# Fitting a nanobody to a Campylobacter methyltransferase

A protein surface that mixes aromatic rings with charged side chains poses two problems at once. A binder must cover the nonpolar patches, and it must supply partners for the polar groups that it shields from water. The target here, a SAM-dependent methyltransferase from Campylobacter, presents such a surface across its helices and loops. All structures and binding outcomes described are computed predictions, not assay results.

Target sequence: MNKKDIWENIYKERSRCILYPSENFVGFFYRTFIKEKKENISILELGCGWGNNLNFLRQEGYNPTGIDFSQEAVDYLKKQNYDVHCNNISQIDVNKYQSKFDLIYACGVLECNNIPDIEKTLLFCYKALKENGKIYILSTNNDFYDKDLVPTPITKELFLSIIKKYDINFKNIQIDYLTKTLYNQEKTIKLIEITCSK

Starting nanobody: QVQLVESGGGLVQPGGSLRLSCVASGFTVSWLVSNWFRQAPGKEREFVAGVLSGSGETYYADSVKGRFTVSRDDAKNTVYLQMNSLKPEDTGVYYCKRYSVDLGKSLWGQGTQVTVSS

In silico complex, binder last:
Amino acid sequence: MNKKDIWENIYKERSRCILYPSENFVGFFYRTFIKEKKENISILELGCGWGNNLNFLRQEGYNPTGIDFSQEAVDYLKKQNYDVHCNNISQIDVNKYQSKFDLIYACGVLECNNIPDIEKTLLFCYKALKENGKIYILSTNNDFYDKDLVPTPITKELFLSIIKKYDINFKNIQIDYLTKTLYNQEKTIKLIEITCSK
Amino acid sequence: QVQLVESGGGLVQPGGSLRLSCVASGFTVSWLVSNWFRQAPGKEREFVAGVLSGSGETYYADSVKGRFTVSRDDAKNTVYLQMNSLKPEDTGVYYCKRYSVDLGKSLWGQGTQVTVSS
């Protein structure tokens, strides 16, 4: 069973779940864009899932673009008139999106890929960002999840090694850590939050 | 049906204080973020202050930082804006905007007038 099939089954099994927008992403967005009265910005979500963050941005008056490799998630969101596309985030045609976005964000998606695909995705993000555009990453930092779901927990060392390897010139790199204990679970989820500018 | 109603506006002299309230009525819903906006005559509506429901993190426009305080009382389903050291530039209609995760919607109140004049 390949990665796409695994995630398609997860979306089907969770089709009735109500998922909150990420409060961490919402906080970042207000601190960065709404507080400073930035309007008419171009926004891309990688791994948009059921559209929790897309809906938040829509309610704030934005029209973000979303990409997810699950056809079921994309079909659901298209019925609600979101601008979404079914694609693998590591295989996006850069020429279509060169220097297009003020913000690219990825919540809970990079760690679901192998290292080569993460490298391709970060390089895409750098090329797809406008000058002074920002990337926001919120990802699992520890081995809380099964390796079939999260083969590559995201670490500071991995991120910095990739940007060095490909000569990706992000500026103002901010890296923070979050710890969450899920109710009725004995393990904790450790998250990494990465914010950069092009 | 969920509605937001602002109150507490009025006429105040420069240097004075006001406390605005935003009460949510109708069905009980969960909020993610609660914000205050304002609109001065002839100008566009602008962000003033906000608070996240989970962390309690607050954030402010630079023009009000240090003078205004946003807070909430979850038991009363109410968000407050304490406005101190008011200036004529703070004059406008103040609106409450809150995002409900249950509804997947942002809701606006009807606004309350604040006038700062000698």

Numbering runs sequentially along each chain, not by an antibody scheme, and residues belong to the binder unless labelled as the target's. Each trial mutates the best design so far, called the incumbent, in its binding loops (CDR1, CDR2 and CDR3).

## Trial 1: Y to R at position 59

In CDR2, Y59 rests against target Y30. If the binder takes on arginine here, its engagement with the target will likely be enhanced, and the mutation is kept.

R59 packs against target Y30 and R31 and hydrogen-bonds to the backbone of target Y30 and I34. A nonaromatic chain may fit this spot better than a rigid ring.

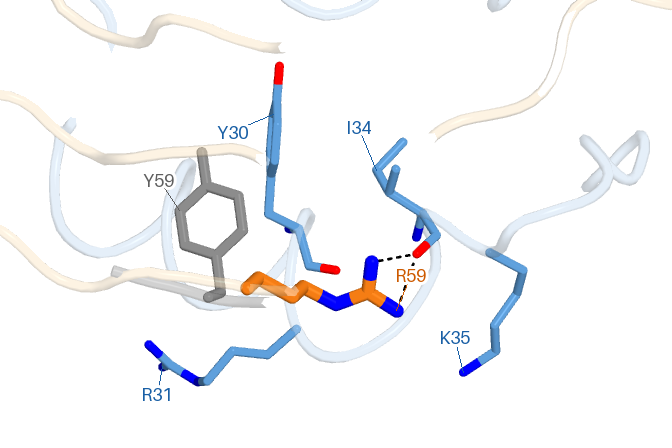
Y to R at position 59, with the old side chain gray, the new one orange, and target Y30, R31, I34 and K35 blue. Dashes in these pictures mark polar contacts in a single prediction; the description keeps to bonds found in a majority of the models.

## Trial 2: G to S at position 54, E to G at 57, R to Y at 59

Within CDR2, the G54 backbone bonds to target E23, E57 forms a salt bridge with target R31, and R59 bonds to the target backbone. Carrying these mutations, the modelled complex appears less stable than the incumbent, which stays.

S54 keeps the backbone bond, but the salt bridge and the bonds from position 59 disappear as the binder shifts. Either loss could contribute.

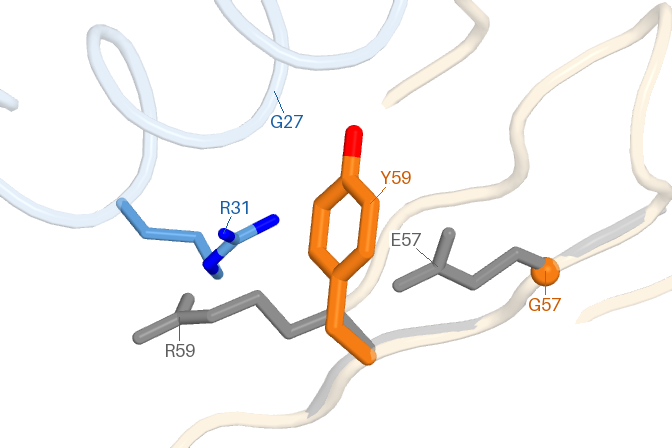
R to Y at position 59 and E to G at 57, overlaid near target G27 and R31.

## Trial 3: S to Y at position 53, G to N at 54, S to Y at 106

S53 grazes target E23, G54 bonds to it, and S106 in CDR3 hydrogen-bonds to target Q59 and E60. Versus the incumbent, this variant is predicted to bind far worse and is dropped.

It cannot be placed reliably on the target. Enlarging three small residues may crowd close polar contacts.

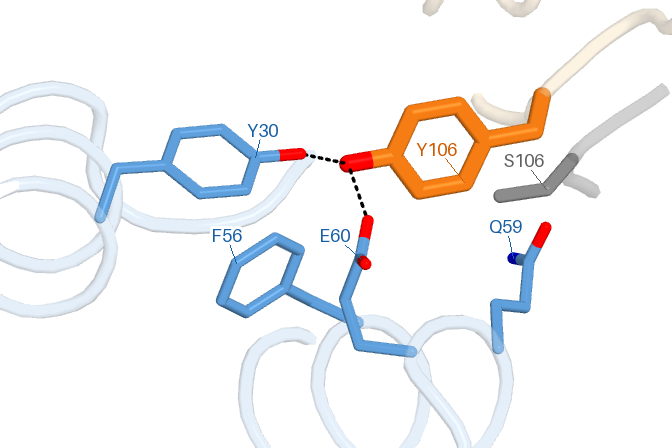
S to Y at position 106, with target Y30, F56, Q59 and E60.

## Trial 4: K to Q at position 97, Y to W at 99

In CDR3, K97 pairs with target E60, while Y99 lies against target P21, F56 and Q59 and bonds to target N55. The variant's affinity is estimated to be lower than the incumbent's, so it is set aside.

Both new residues touch target Y30, and W99 retains target P21 and F56. That packing probably cannot repay the lost salt bridge and hydrogen bond.

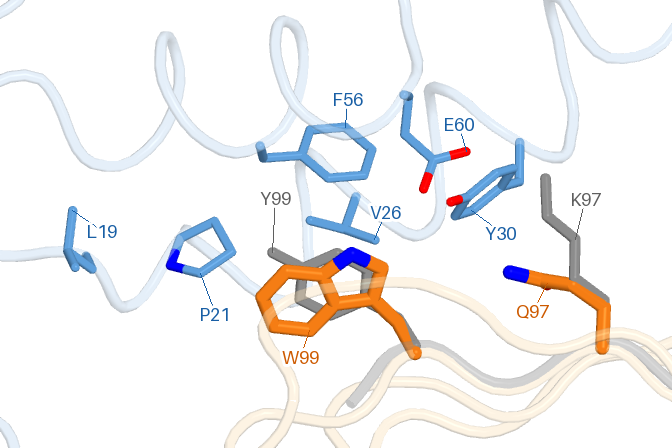
Y to W at position 99 and K to Q at 97, overlaid near target P21, Y30, F56 and E60.

## Trial 5: N to G at position 35, V to T at 101, D to S at 102

N35 in CDR1 hydrogen-bonds to target Y30. In CDR3, V101 leans on target Y20, which D102 only brushes. For this mutant, predicted binding is enhanced, and all three mutations carry forward.

T101 still meets target Y20, while G35 and S102 make no lasting contact. The binder resettles, bringing V33 onto target E23 and V26, and framework F37 onto target Y30. Glycine may make room for this, though no mutation is tested alone.

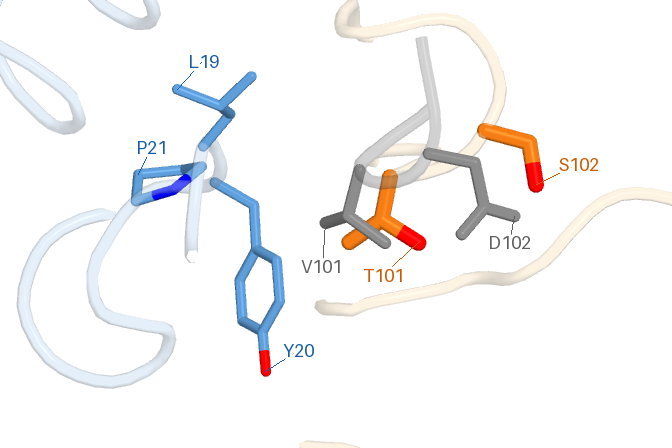
V to T at position 101 and D to S at 102, with target L19, Y20 and P21.

## Trial 6: S to R at position 55, K to D at 97, Y to F at 99

S55 in CDR2 bonds to target E23, K97 pairs with target E60, and Y99 covers target P21 and F56. With these mutations under evaluation, the result is expected to be a far looser binder than the incumbent and is discarded.

No dependable binding geometry emerges. Repulsion between D97 and target E60 is one plausible cause.

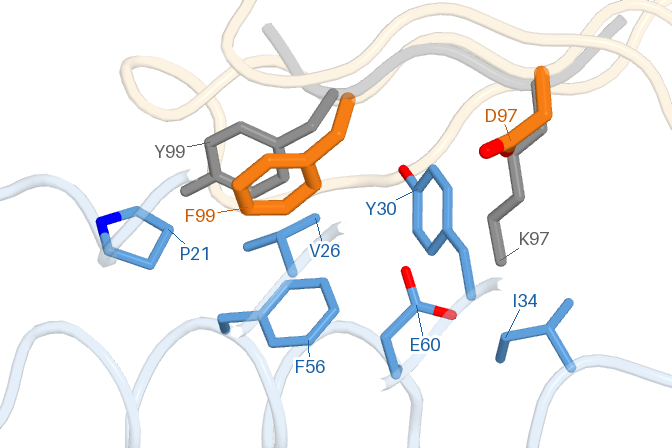
Y to F at position 99 and K to D at 97, laid onto the incumbent's pose near target P21, F56 and E60.

## Trial 7: L to H at position 32

L32 in CDR1 nestles against target P21 and E23. If the binder takes on histidine, its engagement will likely be severely impaired, so leucine stays.

The variant's placement is uncertain, but this lone mutation suggests that the spot suits an aliphatic side chain better than a polar ring.

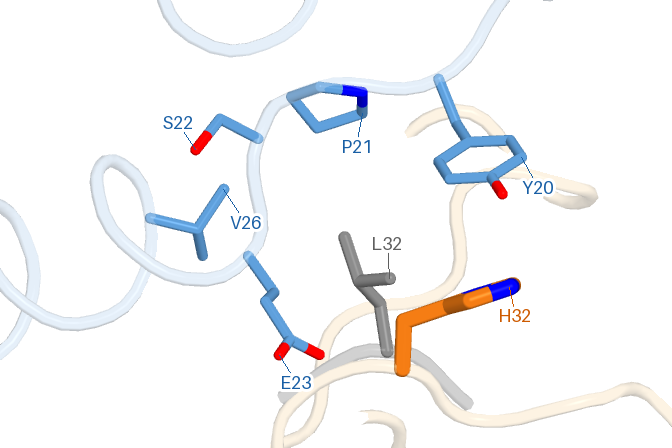
L to H at position 32, laid onto the incumbent's pose near target P21, E23 and V26.

## Trial 8: L to Y at position 52, G to L at 54, S to R at 55

L52 in CDR2 touches target E23 and N24, while G54 and S55 hydrogen-bond to that same glutamate. Carrying these mutations, the modelled complex appears much less stable than the incumbent, which stands.

Y52 bonds to target R31, L54 keeps the backbone bond, and R55 leaves target E23 for target K180. The new contacts seemingly cannot replace serine's hold on the carboxylate.

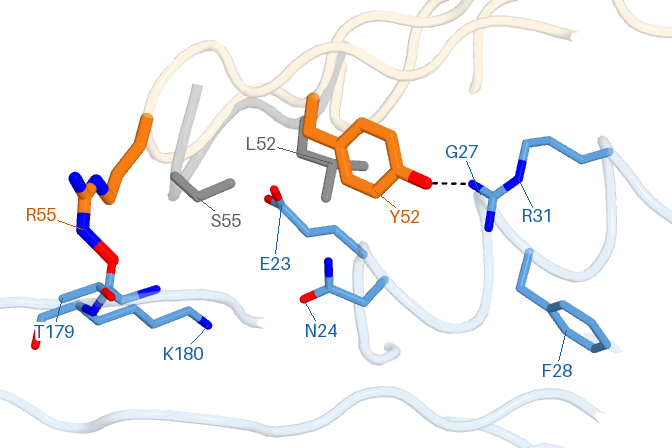
L to Y at position 52 and S to R at 55, with target E23, G27, R31 and K180.

## Trial 9: S to R at position 106

S106 now hydrogen-bonds to target Y30 and E60. Versus the incumbent, the arginine variant is predicted to bind far worse and is not kept.

R106 gives up both bonds and engages target Q59 instead. A nearby acid does not guarantee a salt bridge, and a small hydroxyl probably fits this geometry better.

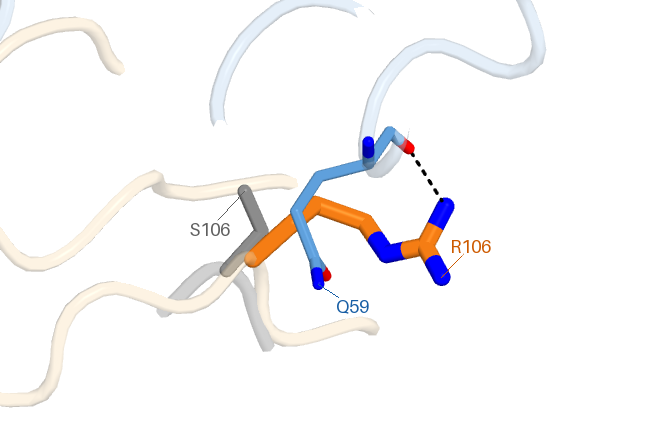
S to R at position 106, overlaid near target Q59.

## Trial 10: G to E at position 54, K to R at 97, Y to G at 99

G54 bonds to target E23, K97 contacts target Y30 and E60, and Y99 covers target P21 and F56. The variant's affinity is estimated to be far below the incumbent's, and it is dropped.

Its contacts cannot be assigned with confidence. R97 conserves the charge, so likelier causes are the missing ring and an acid placed beside target E23.

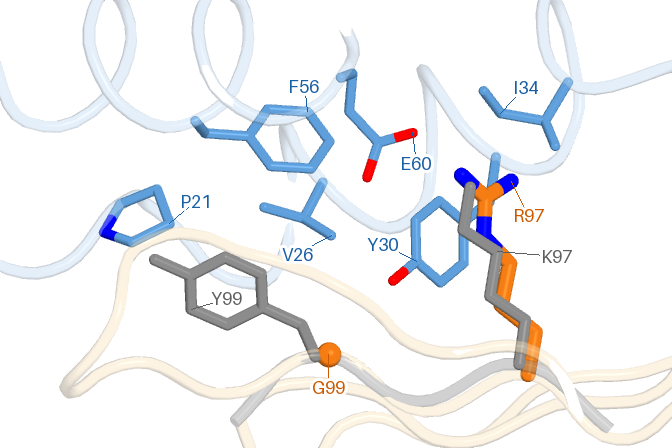
K to R at position 97 and Y to G at 99, laid onto the incumbent's pose near target P21, F56 and E60.

## Trial 11: L to I at position 52, S to G at 55, S to A at 106

L52 and S55 both meet target E23, and S106 bonds to target Y30 and E60. For this mutant, predicted binding is diminished, and the incumbent remains.

I52 moves onto target R31, G55 disengages, and A106 only skims target Q59 and E60. Removing two hydroxyls plausibly leaves the target's acids less well partnered.

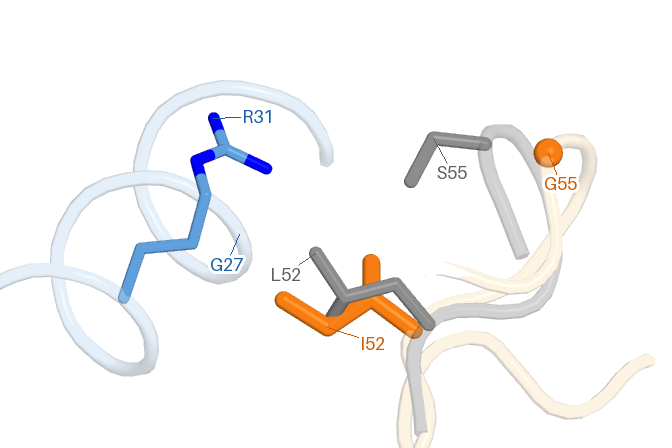
L to I at position 52 and S to G at 55, overlaid near target G27 and R31.

## Trial 12: L to F at position 52, S to Y at 53, S to G at 55

All three original residues contact target E23, the serines through hydrogen bonds. With this set under evaluation, the result is expected to be a looser binder than the incumbent and is set aside.

F52 settles against target Y30 and R31, while Y53 and G55 find no stable partner. Loosening the loop's hold on target E23 may be the cost.

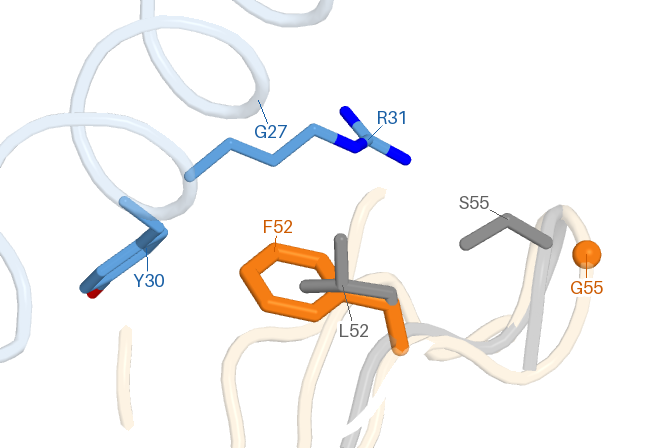
L to F at position 52 and S to G at 55, overlaid near target G27, Y30 and R31.

## Trial 13: S to N at position 53, S to V at 106

The S53 backbone bonds to target E23, and S106 to target Y30 and E60. If the binder takes on both mutations, its engagement will likely be impaired, so neither is kept.

N53 scarcely reaches target E23, and V106 contacts target Q59. Valine has no hydroxyl to offer target E60, which may explain the decline.

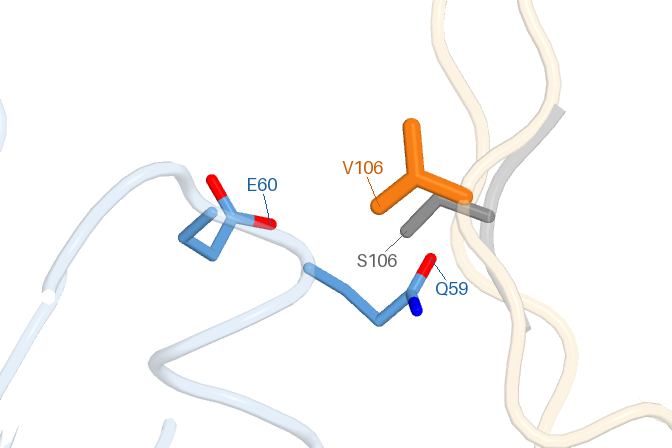
S to V at position 106, overlaid near target Q59 and E60.

## Trial 14: S to Q at position 53, R to I at 59

S53 bonds to target E23, while R59 now pairs with target E193 but lies against the like-charged target R31. Carrying these mutations, the modelled complex appears more stable than the incumbent, and both carry forward.

The binder shifts, Q53 only grazes target E23, and I59 packs against target R31. Isoleucine may preserve packing without charge repulsion, although its effect cannot be separated from that of Q53.

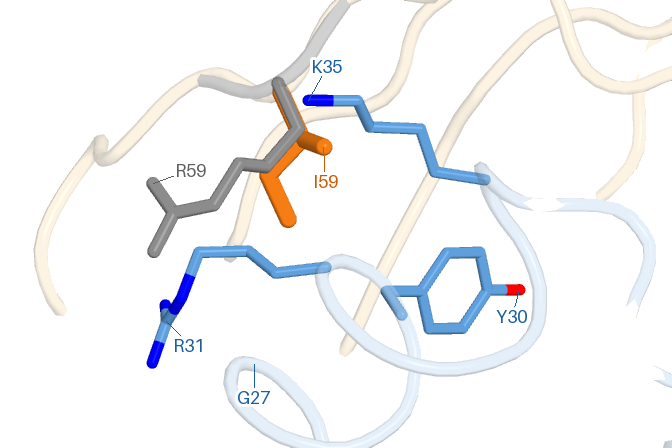
R to I at position 59, overlaid near target G27, Y30, R31 and K35.

## Trial 15: I to V at position 59

I59 rests on target R31. Versus the incumbent, the valine variant is predicted to bind about equally well, so isoleucine stays.

V59 touches target Y30, R31 and K35, suggesting that either branched, uncharged side chain serves.

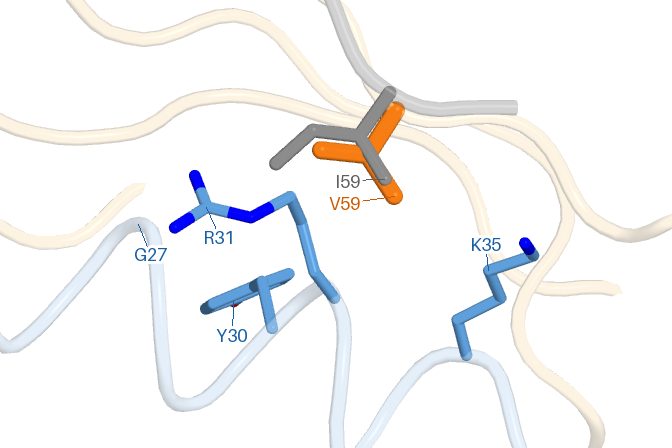
I to V at position 59, with target G27, Y30, R31 and K35.

## Trial 16: L to F at position 52

L52 now lies against target E23 and G27. The variant's affinity is estimated to be close to the incumbent's, and leucine is retained.

F52 adds contacts with target V26 and Y30 without evident benefit. This tolerance hints that the other mutations drove the decline in trial 12, though the background differs.

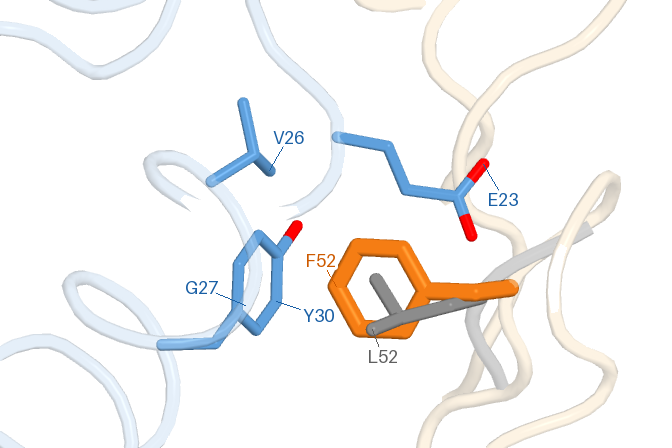
L to F at position 52, with target E23, V26, G27 and Y30.

## What this target wants from a binder

The best design comes from trial 14 and is predicted to bind far better than the start, with a confidently modelled interface. Its new residues are G35, Q53, I59, T101 and S102.

Final sequence: QVQLVESGGGLVQPGGSLRLSCVASGFTVSWLVSGWFRQAPGKEREFVAGVLQGSGETIYADSVKGRFTVSRDDAKNTVYLQMNSLKPEDTGVYYCKRYSTSLGKSLWGQGTQVTVSS

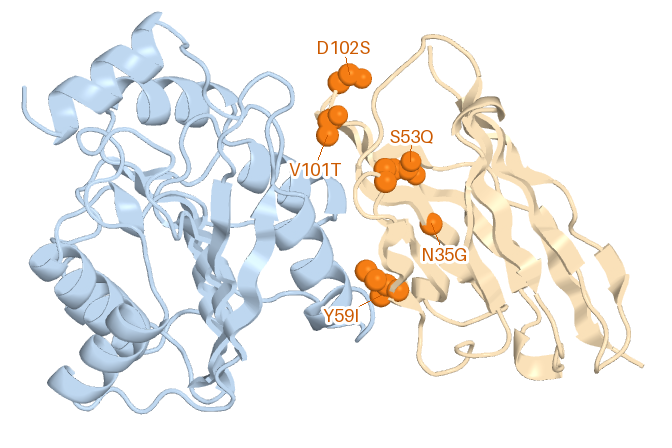
The final complex, with the target pale blue, the binder pale orange, and side chains that differ from the start as orange spheres.

The predictions favor nonpolar packing flanked by well-placed polar groups. Aliphatic L32 covers target P21 and V26, aromatic Y99 covers target P21 and F56, and framework F37 and F47 meet target I34. Small G54 and S55 hydrogen-bond to target E23, acidic E57 pairs with target R31, and basic K97 joins the S106 hydroxyl at target E60. Position 59 suits isoleucine or valine, and position 52 accepts leucine or phenylalanine.

Single mutations argue against histidine at 32 and arginine at 106. Combined mutations argue, less directly, against enlarging G54, removing the hydroxyls at 55 and 106, breaking the salt bridges at 57 and 97, or replacing Y99.